# A minibinder on the helical face of a TetR/AcrR regulator

The surface we are looking at is built mostly from helices. A nonpolar stretch of alanine, valine and tryptophan runs through it, with charged side chains and short loops around its edges. It belongs to a TetR/AcrR family transcriptional regulator from Actinomycetes, and our binder, 93 residues long, covers it with three helices and a loop.

Here is the target: MTSLRHNGPEKPDQTDTQPGTQPDSPRDGYLDAARACILDVGWRRTTLTEVARRAGVSRMTIYRTWADMPKLLGDLMTREWAGVVAATVAGEDPDAPTVDRLVADVVGTVRSLRENELFVRIVELDPELLLPYLLSRRGRSQDAILALTTEQVRAGQAEGTIRAGNPVAIARGLLLAAHGFVLSAHTMVDDDVTEDELDAELTTLLTRALAP

And here is the starting binder: GDDEDQELADRNMVRFLEPFVRRLREAIARKARKVVREARESGEMTPEETRERIERLARNEINSALLQLFAGLPFFDDLFDRVRRALRRLGFI

Folding the sequences together gives this model.
């Protein structure tokens, strides 16, 4: 037998899917493929065509589910982050004073964002998603965060555990400080300073800035 | 049409957020039971004071959870609206 060759298609490699976890629906499989693509090439370079290729389905199958990449990526980001926060909520101890809770929430959120592989990859490869919200305007999520933080500052002031002052200004100062630790901490970590040491510095900064 | 697309998107968002809301409600319930037990054991709190403490506890837990949730979603204004609608459907806000 001298002619044994033929060409057959090879299926995409799906080893990036978490072992032992199966997608709950076909859409979860498509989101997993999108996640893998974003980790490889970033948000801007991830296309619905490439997601389809990685998921082993036609482009039209993906289009029937999401009309465009922003809608797909919104679902992906929400699934990713809601899972992270759900795990955090289950583990929290609620008896701390308001000021300590606020500081822990900010520092813990900074840490969780920094440790999230998908978030980090987007920041590294696609900073243009962030720049309008850093340089030009606030988004509605940022407005909601500021409103929630302002109410916590007011509660701490009423308790006497947070200093007097304009609570709106105090909340904005906290957010501005947190932005630096989310976006730039990786440039400050080396053999001299660890990530845990930076988190401790943020805790100290926020605690002393809020102290009566 | 647009209304049907919005409804499908909203159902998916509810699916993603349901575990978050469930876990938060369970945590609030556990903490509220602890407050009730402590109030009964101490005898130092009126029923009204106990209810007020539980209401503050729940508000603080919801506030903290929302702050953390929105912190990871700051870049998509229309996504913020979708998340809020889903939380409303879940009875969270």
């Amino acid at each position: 037998m001298t002619s044994l060759r033929h060409n057959g298609p090879e299926k995409p490699d799906q080893t990036d899917t978490q072992p032992g976890t199966q997608p709950d629906s076909p859409r979860d499989g498509y989101l997993d493929a999108a996640r893998a693509c974003i980790l490889d090439v970033g948000w801007r370079r991830t296309t619905l065509t490439e997601v389809a290729r990685r998921a082993g389905v036609s482009r039209m199958t993906i289009y029937r589910t999401w009309a465009d990449m922003p809608k797909l990526l919104g679902d992906l980001m929400t699934r990713e982050w809601a899972g992270v926060v759900a795990a955090t909520v289950a583990g929290e101890d609620p008896d701390a004073p308001t000021v300590d809770r606020l500081v822990a929430d900010v520092v813990g959120t900074v840490r969780s964002l920094r440790e999230n592989e998908l978030f980090v990859r987007i920041v590294e490869l696609d900073p243009e998603l962030l720049l309008p919200y850093l340089l030009s305007r606030r988004g509605r999520s940022q407005d909601a965060i500021l409103a929630l933080t302002t109410e916590q500052v007011r509660a701490g002031q009423a308790e006497g555990t947070i200093r007097a002052g304009n609570p709106v200004a105090i909340a904005r100062g906290l957010l501005l400080a947190a932005h630096g630790f989310v976006l730039s901490a990786h440039t400050m970590v080396d053999d001299d300073v660890t990530e845990d040491e930076l988190d401790a510095e943020l805790t100290t900064l926020l605690t002393r800035a809020l102290a009566p | 049409g647009d209304d049907e697309d919005q409804e499908l998107a909203d159902r998916n968002m509810v699916r993603f957020l349901e575990p978050f809301v469930r876990r938060l409600r369970e945590a609030i319930a556990r903490k509220a039971r602890k407050v009730v037990r402590e109030a009964r054991e101490s005898g130092e709190m009126t029923p009204e004071e106990t209810r007020e403490r539980i209401e503050r506890l729940a508000r603080n837990e919801i506030n903290s959870a929302l702050l953390q949730l929105f912190a990871g979603l700051p870049f998509f204004d229309d996504l913020f609206d979708r998340v809020r609608r889903a939380l409303r459907r879940l009875g969270f806000i």

All the structures and binding effects you will meet are computed, and none is measured. Each round mutates the working design, meaning the best binder so far.

## Along the first two helices

We begin with R15H and L69P. The binder bearing them is predicted to engage the target far less tightly than the start does. Originally, Arg15 forms a salt bridge with target Asp28, while Leu69 rests on target Ala82 and hydrogen-bonds through its backbone to target Trp81. The variant cannot be placed reliably. Proline plausibly distorts helix 2, but we cannot separate the two mutations, and we keep neither.

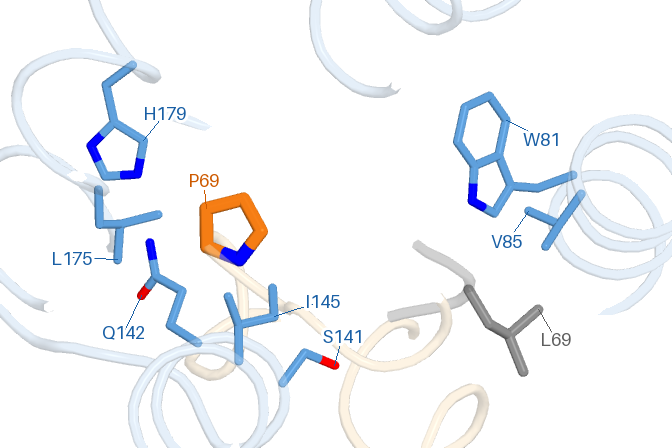
L69P, laid onto the starting pose near target Trp81 and Val85, with the old side chain gray, the new one orange and target residues blue. These views use one predicted model apiece and draw its polar contacts as dashes; the text goes by what most predictions agree on, which may be fewer bonds.

Round two is F16I alone, and predicted recognition of the target is better. Phe16, on helix 1, lies against target Leu31, Asp75 and Arg79. Isoleucine trades Leu31 for target Thr78, and binder Phe20 picks up target Ala82. Perhaps the smaller side chain lets the helices settle together. F16I joins the working design.

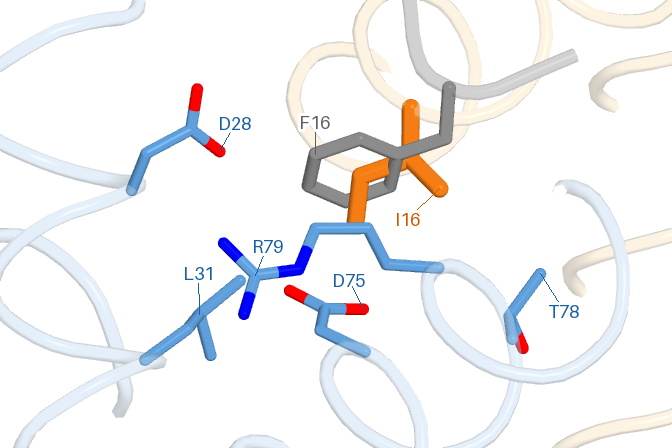
F16I among target Leu31, Asp75, Thr78 and Arg79.

Next come D5E and R23K, which together are computed to be binding-neutral. Both preserve charge. Binder position 5 has no steady partner either way, and Lys23 leans on target Ala86 just as arginine does. The working design stays put.

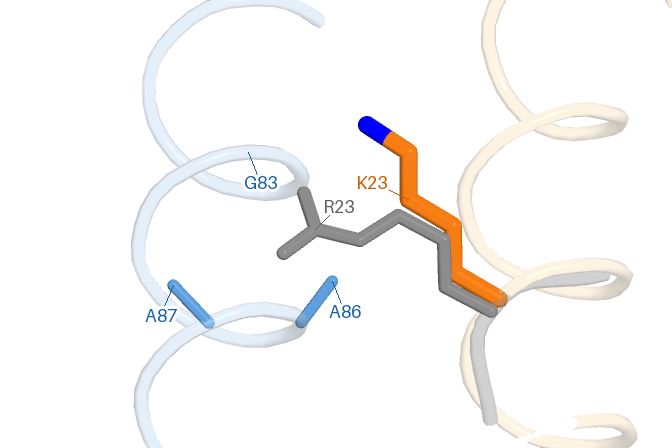
R23K beside target Gly83, Ala86 and Ala87.

Round four combines L8V, A9S, F20L and L79H. The expected effect is that binding gets neither stronger nor weaker. Val8 and Ser9 make no lasting contact, whereas Ala9 touches target Lys71. Leu20 covers the same target residues as phenylalanine: Ala82, Val85 and Ala86. On helix 3, His79 adds hydrogen bonds to target Thr78 and the Gly74 backbone. Gains and losses may cancel, and nothing is carried forward.

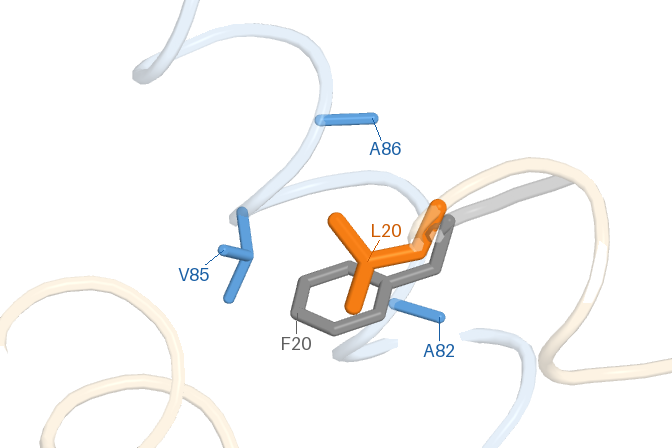
F20L over target Ala82, Val85 and Ala86.

Now take L8Q with S64N. In modelled binding, this variant is improved. Gln8 only brushes the target, and Asn64, on helix 2, hydrogen-bonds to target Glu92 and Asp105 as serine does, so the direct contacts hardly explain the gain. Elsewhere, binder Ala27 and Lys31 reach target Ala90, and binder Ala65 meets target Val89, suggesting a small shift in seating. We keep both mutations.

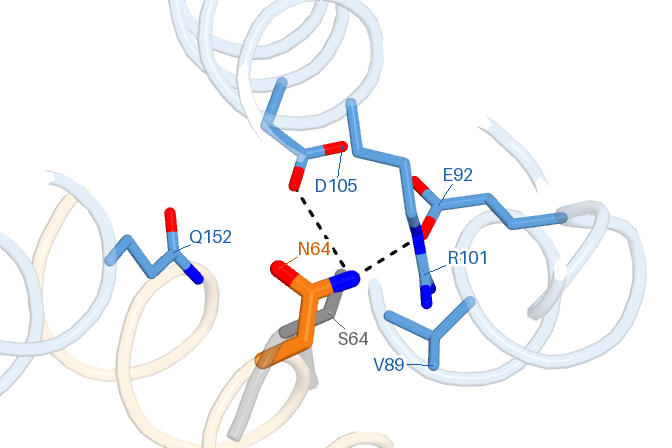
S64N near target Glu92, Arg101 and Asp105.

## Helix 1, the binder's loop and the rim

Round six brings N12Y, A27V, L66I and P74Y. This binder is predicted to hold the target far less tightly than the working design does. Asn12 hydrogen-bonds to target Arg27 and the Thr65 backbone; tyrosine instead spreads across target Arg27, Leu31 and Asp75 and bonds to Asp28. Val27 shifts from target Ala90 to Val89, and Ile66 meets target Leu148. In the loop, Tyr74 leaves target Tyr133 for a site by Gln142 and His179. Meanwhile binder Ile16 and Phe20 lose some packing, so the added bulk may unseat helix 1. We drop the set.

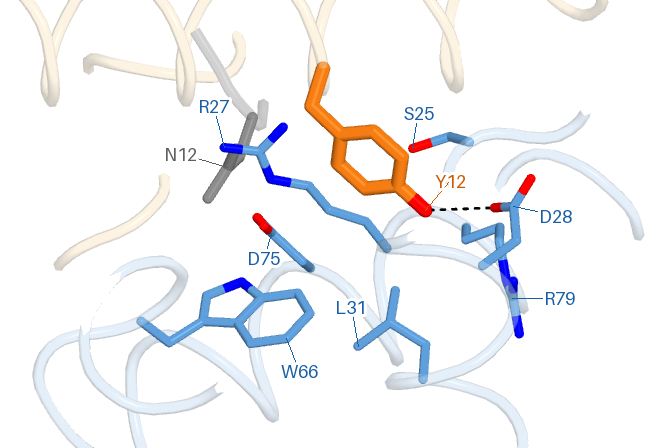
N12Y among target Arg27, Asp28, Leu31 and Asp75.

In the variant with N12E, M13Q, L17I and R30E, computed recognition is much poorer. Glu12 pairs with target Arg27 but also sits near the like charge of target Asp75. Gln13 replaces methionine's packing on target Asp75 and Thr78 with hydrogen bonds. Ile17 still touches target Thr78, and Glu30 gives up a glancing contact with target Ala90. Repulsion and lost packing are both plausible causes, and we keep none of these.

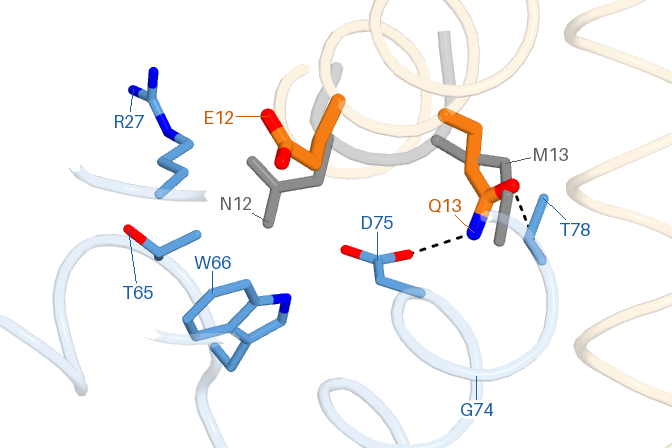
N12E and M13Q facing target Arg27, Asp75 and Thr78.

Round eight pairs Q8L with E61M, and for this binder the pair is predicted to be neutral. Leu8 settles on target Thr65. On helix 2, Met61 exchanges a salt bridge with target Arg101 for nonpolar contact with target Val89 and Pro94. It looks like an even trade, and the working design stands.

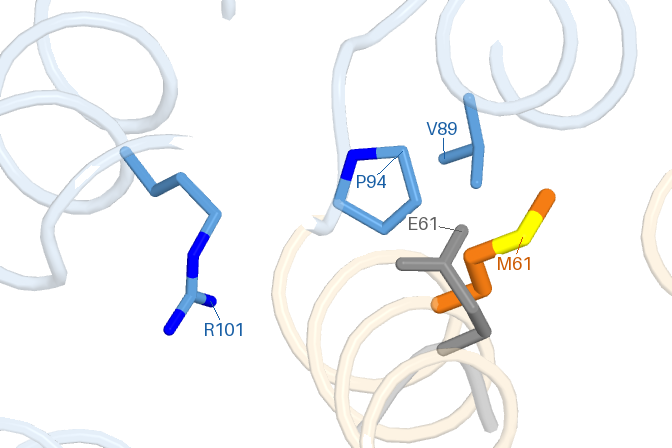
E61M beside target Val89, Pro94 and Arg101.

Next we have A9Y, M13R, P74V and D77E. The expected effect is much weaker binding. Tyr9 stays on target Lys71 and bonds to the Ala67 backbone. Arg13 swaps packing for a salt bridge with target Asp75, while binder Arg82 loses its own bridge to that residue. Val74 moves from target Tyr133 to Gln142 and Ile145. Glu77 keeps aspartate's charge yet loses the bridges to target Arg137 and Arg140, perhaps because it is longer. Any of these could contribute, and all are discarded.

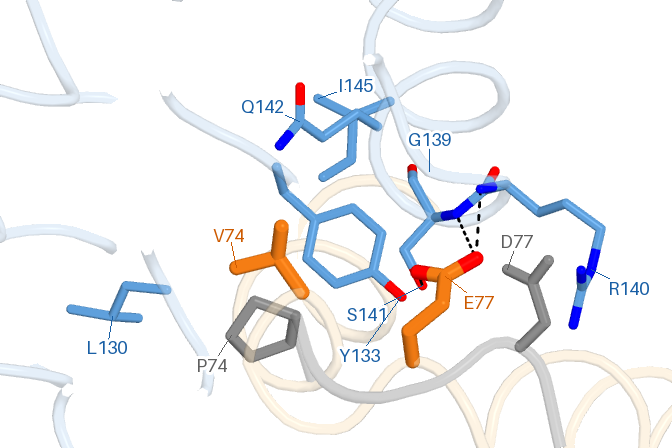
D77E and P74V near target Tyr133, Arg140, Gln142 and Ile145.

Round ten is D5E with Q8L, and modelled binding is unchanged. Either acid at binder position 5 merely grazes target Ala67, and Leu8 again finds target Thr65. This end of helix 1 seems to matter little, and we leave it as it is.

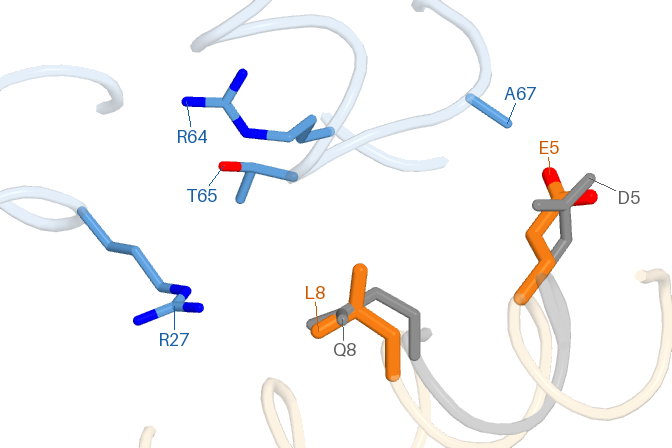
Q8L and D5E near target Arg64, Thr65 and Ala67.

## Around target Thr78 and Trp81

The binder bearing R15Q, G72M, L73M and R82H is predicted to engage about as tightly as the working design. Gln15 turns a like-charge encounter with target Arg27 into a hydrogen bond. Met72 packs against target Met77, Trp81 and Leu113, partly taking over from Leu73, whose replacement scarcely reaches the target. His82 loses the salt bridge to target Asp75, and binder Asp77 lets go of target Arg140. These changes may offset one another, and we adopt none.

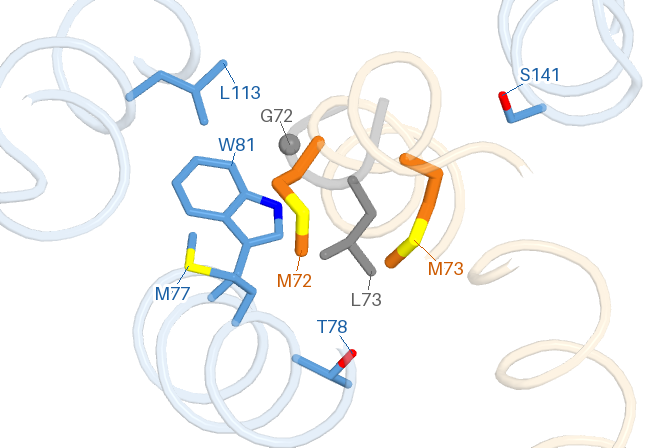
G72M and L73M around target Met77, Trp81 and Leu113.

Round twelve is M13H alone, and computed recognition is far poorer. Histidine still lies against target Asp75 and Thr78 and even hydrogen-bonds to both, while binder Leu73 slips off Thr78. The contacts alone don't explain so large a drop. Possibly a rigid polar ring fits worse than flexible methionine, and its new bonds fail to repay the cost of shedding water. That cost would also fit the glutamine and arginine variants. Met13 stays.

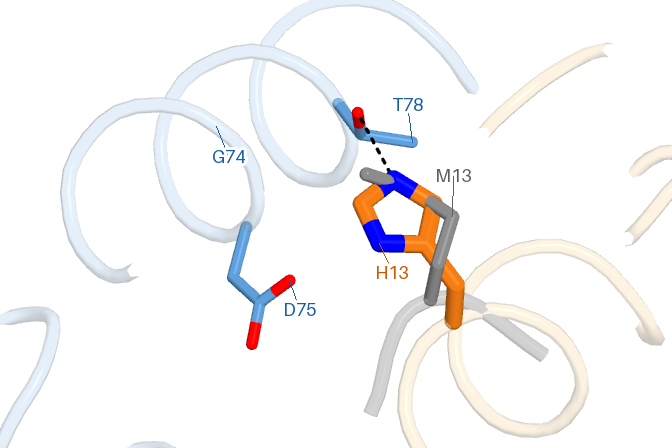
M13H against target Gly74, Asp75 and Thr78.

## From target Pro94 back along the helix

Now E61M appears by itself, and it is predicted to be binding-neutral. Met61 again leaves target Arg101 for Val89 and Pro94, while binder Asn60 takes up contact with target Arg101 and the Pro94 backbone. The salt bridge seems replaceable, but the working design retains Glu61.

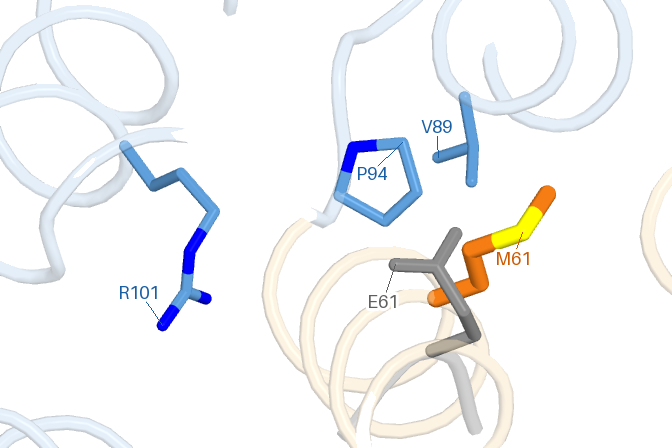
E61M with target Val89, Pro94 and Arg101.

With A65K and L79F, the expected effect is weaker binding. Ala65 touches target Val89; lysine adds packing on Val85, a hydrogen bond to Thr88 and a salt bridge to Glu92. Phe79 sits on target Gly74 as leucine does. However, binder Leu24, Ala27 and Lys31 all lose contacts, so the long lysine may crowd helix 1 away. We set both mutations aside.

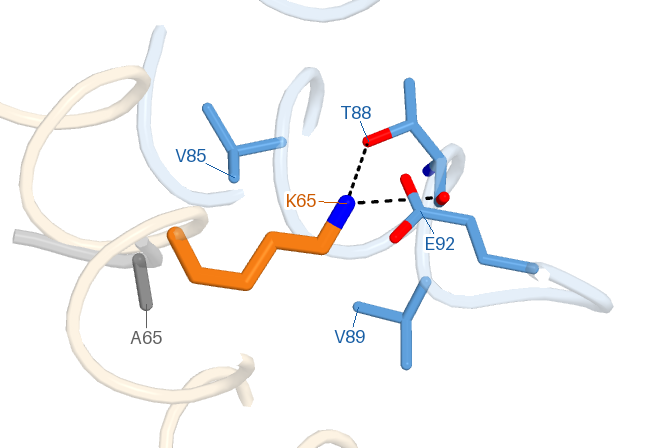
A65K beside target Val85, Thr88, Val89 and Glu92.

Round fifteen is I16T with A71V, and in modelled binding the variant is unchanged. Thr16 holds on to target Thr78 and Arg79, trading contact with Asp75 for a hydrogen bond to Arg27. Val71 packs against target Thr109 and Ile145, which alanine only skims. Threonine branches like isoleucine, which may explain the tolerance. Neither is carried forward.

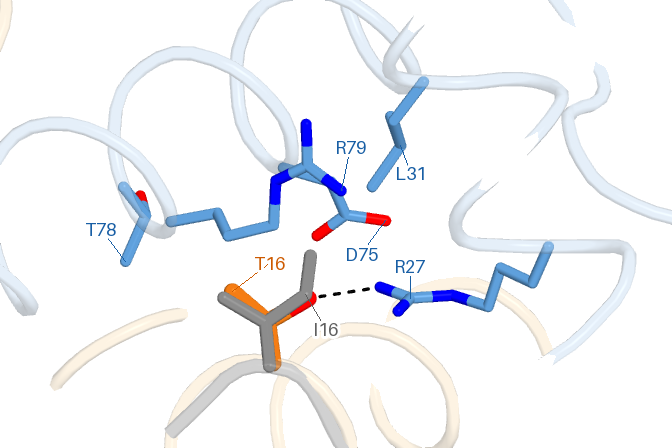
I16T among target Arg27, Thr78 and Arg79.

Round sixteen combines Q8L, L24I, E61M and N64S. The binder bearing them is predicted to engage more tightly than the working design, and we keep all four. Leu8 touches target Thr65, and Met61 covers target Val89 and Pro94. Ile24 retains target Ala86 and Val89, and Ser64 retains target Glu92 and Asp105. Since Q8L with E61M is neutral in round eight, the gain presumably needs L24I, N64S or both, though their unchanged partners don't tell us why.

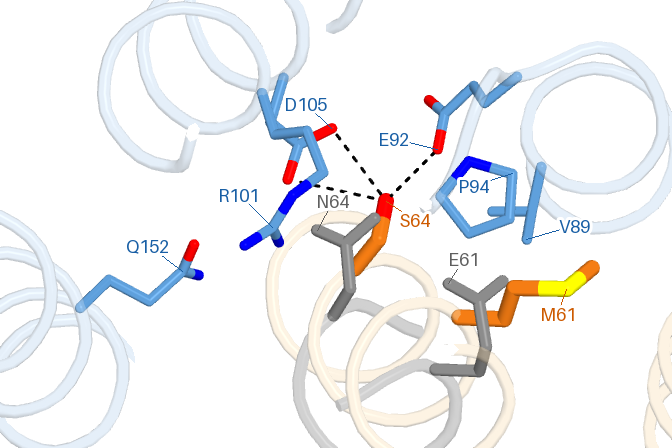
N64S and E61M near target Val89, Glu92, Pro94 and Asp105.

## The whole interface

That variant is the best overall: GDDEDQELADRNMVRILEPFVRRIREAIARKARKVVREARESGEMTPEETRERIERLARNMINSALLQLFAGLPFFDDLFDRVRRALRRLGFI

Its predicted binding is far better than the start's. Positions 8 and 64 are back to their starting residues, so it differs only by F16I, L24I and E61M.

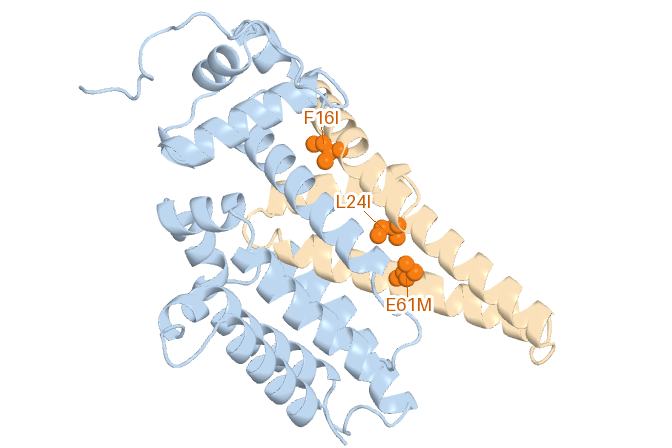
The final complex, with the target pale blue, the binder pale orange and the side chains from F16I, L24I and E61M as orange spheres.

So what does this target want? The predictions favor a nonpolar stripe on binder helix 1, with Met13, Ile16, Leu17, Phe20 and Ile24 following the target from Thr78 to Val89. The clearest evidence is for isoleucine over phenylalanine at 16, and methionine over histidine at 13.

On helix 2, they favor a small hydrogen-bonding side chain at 64, facing target Glu92 and Asp105, and accept glutamate or methionine at 61. Binder Leu67 and Phe70 cover target Ile145 and Leu148, and the loop's Phe75 covers target Leu130 and Tyr133, although no round tests them. On helix 3, Asp77 and Asp81 supply negative charge for target Arg140.

The predictions argue against polar or charged replacements for binder Met13. Less certainly, because these come with other mutations, they disfavor proline at 69, tyrosine or glutamate at 12, lysine at 65, and replacing Pro74 or Asp77. On this surface, extra hydrogen bonds and salt bridges are a poor guide to predicted binding, and preserving the nonpolar fit looks the safer choice.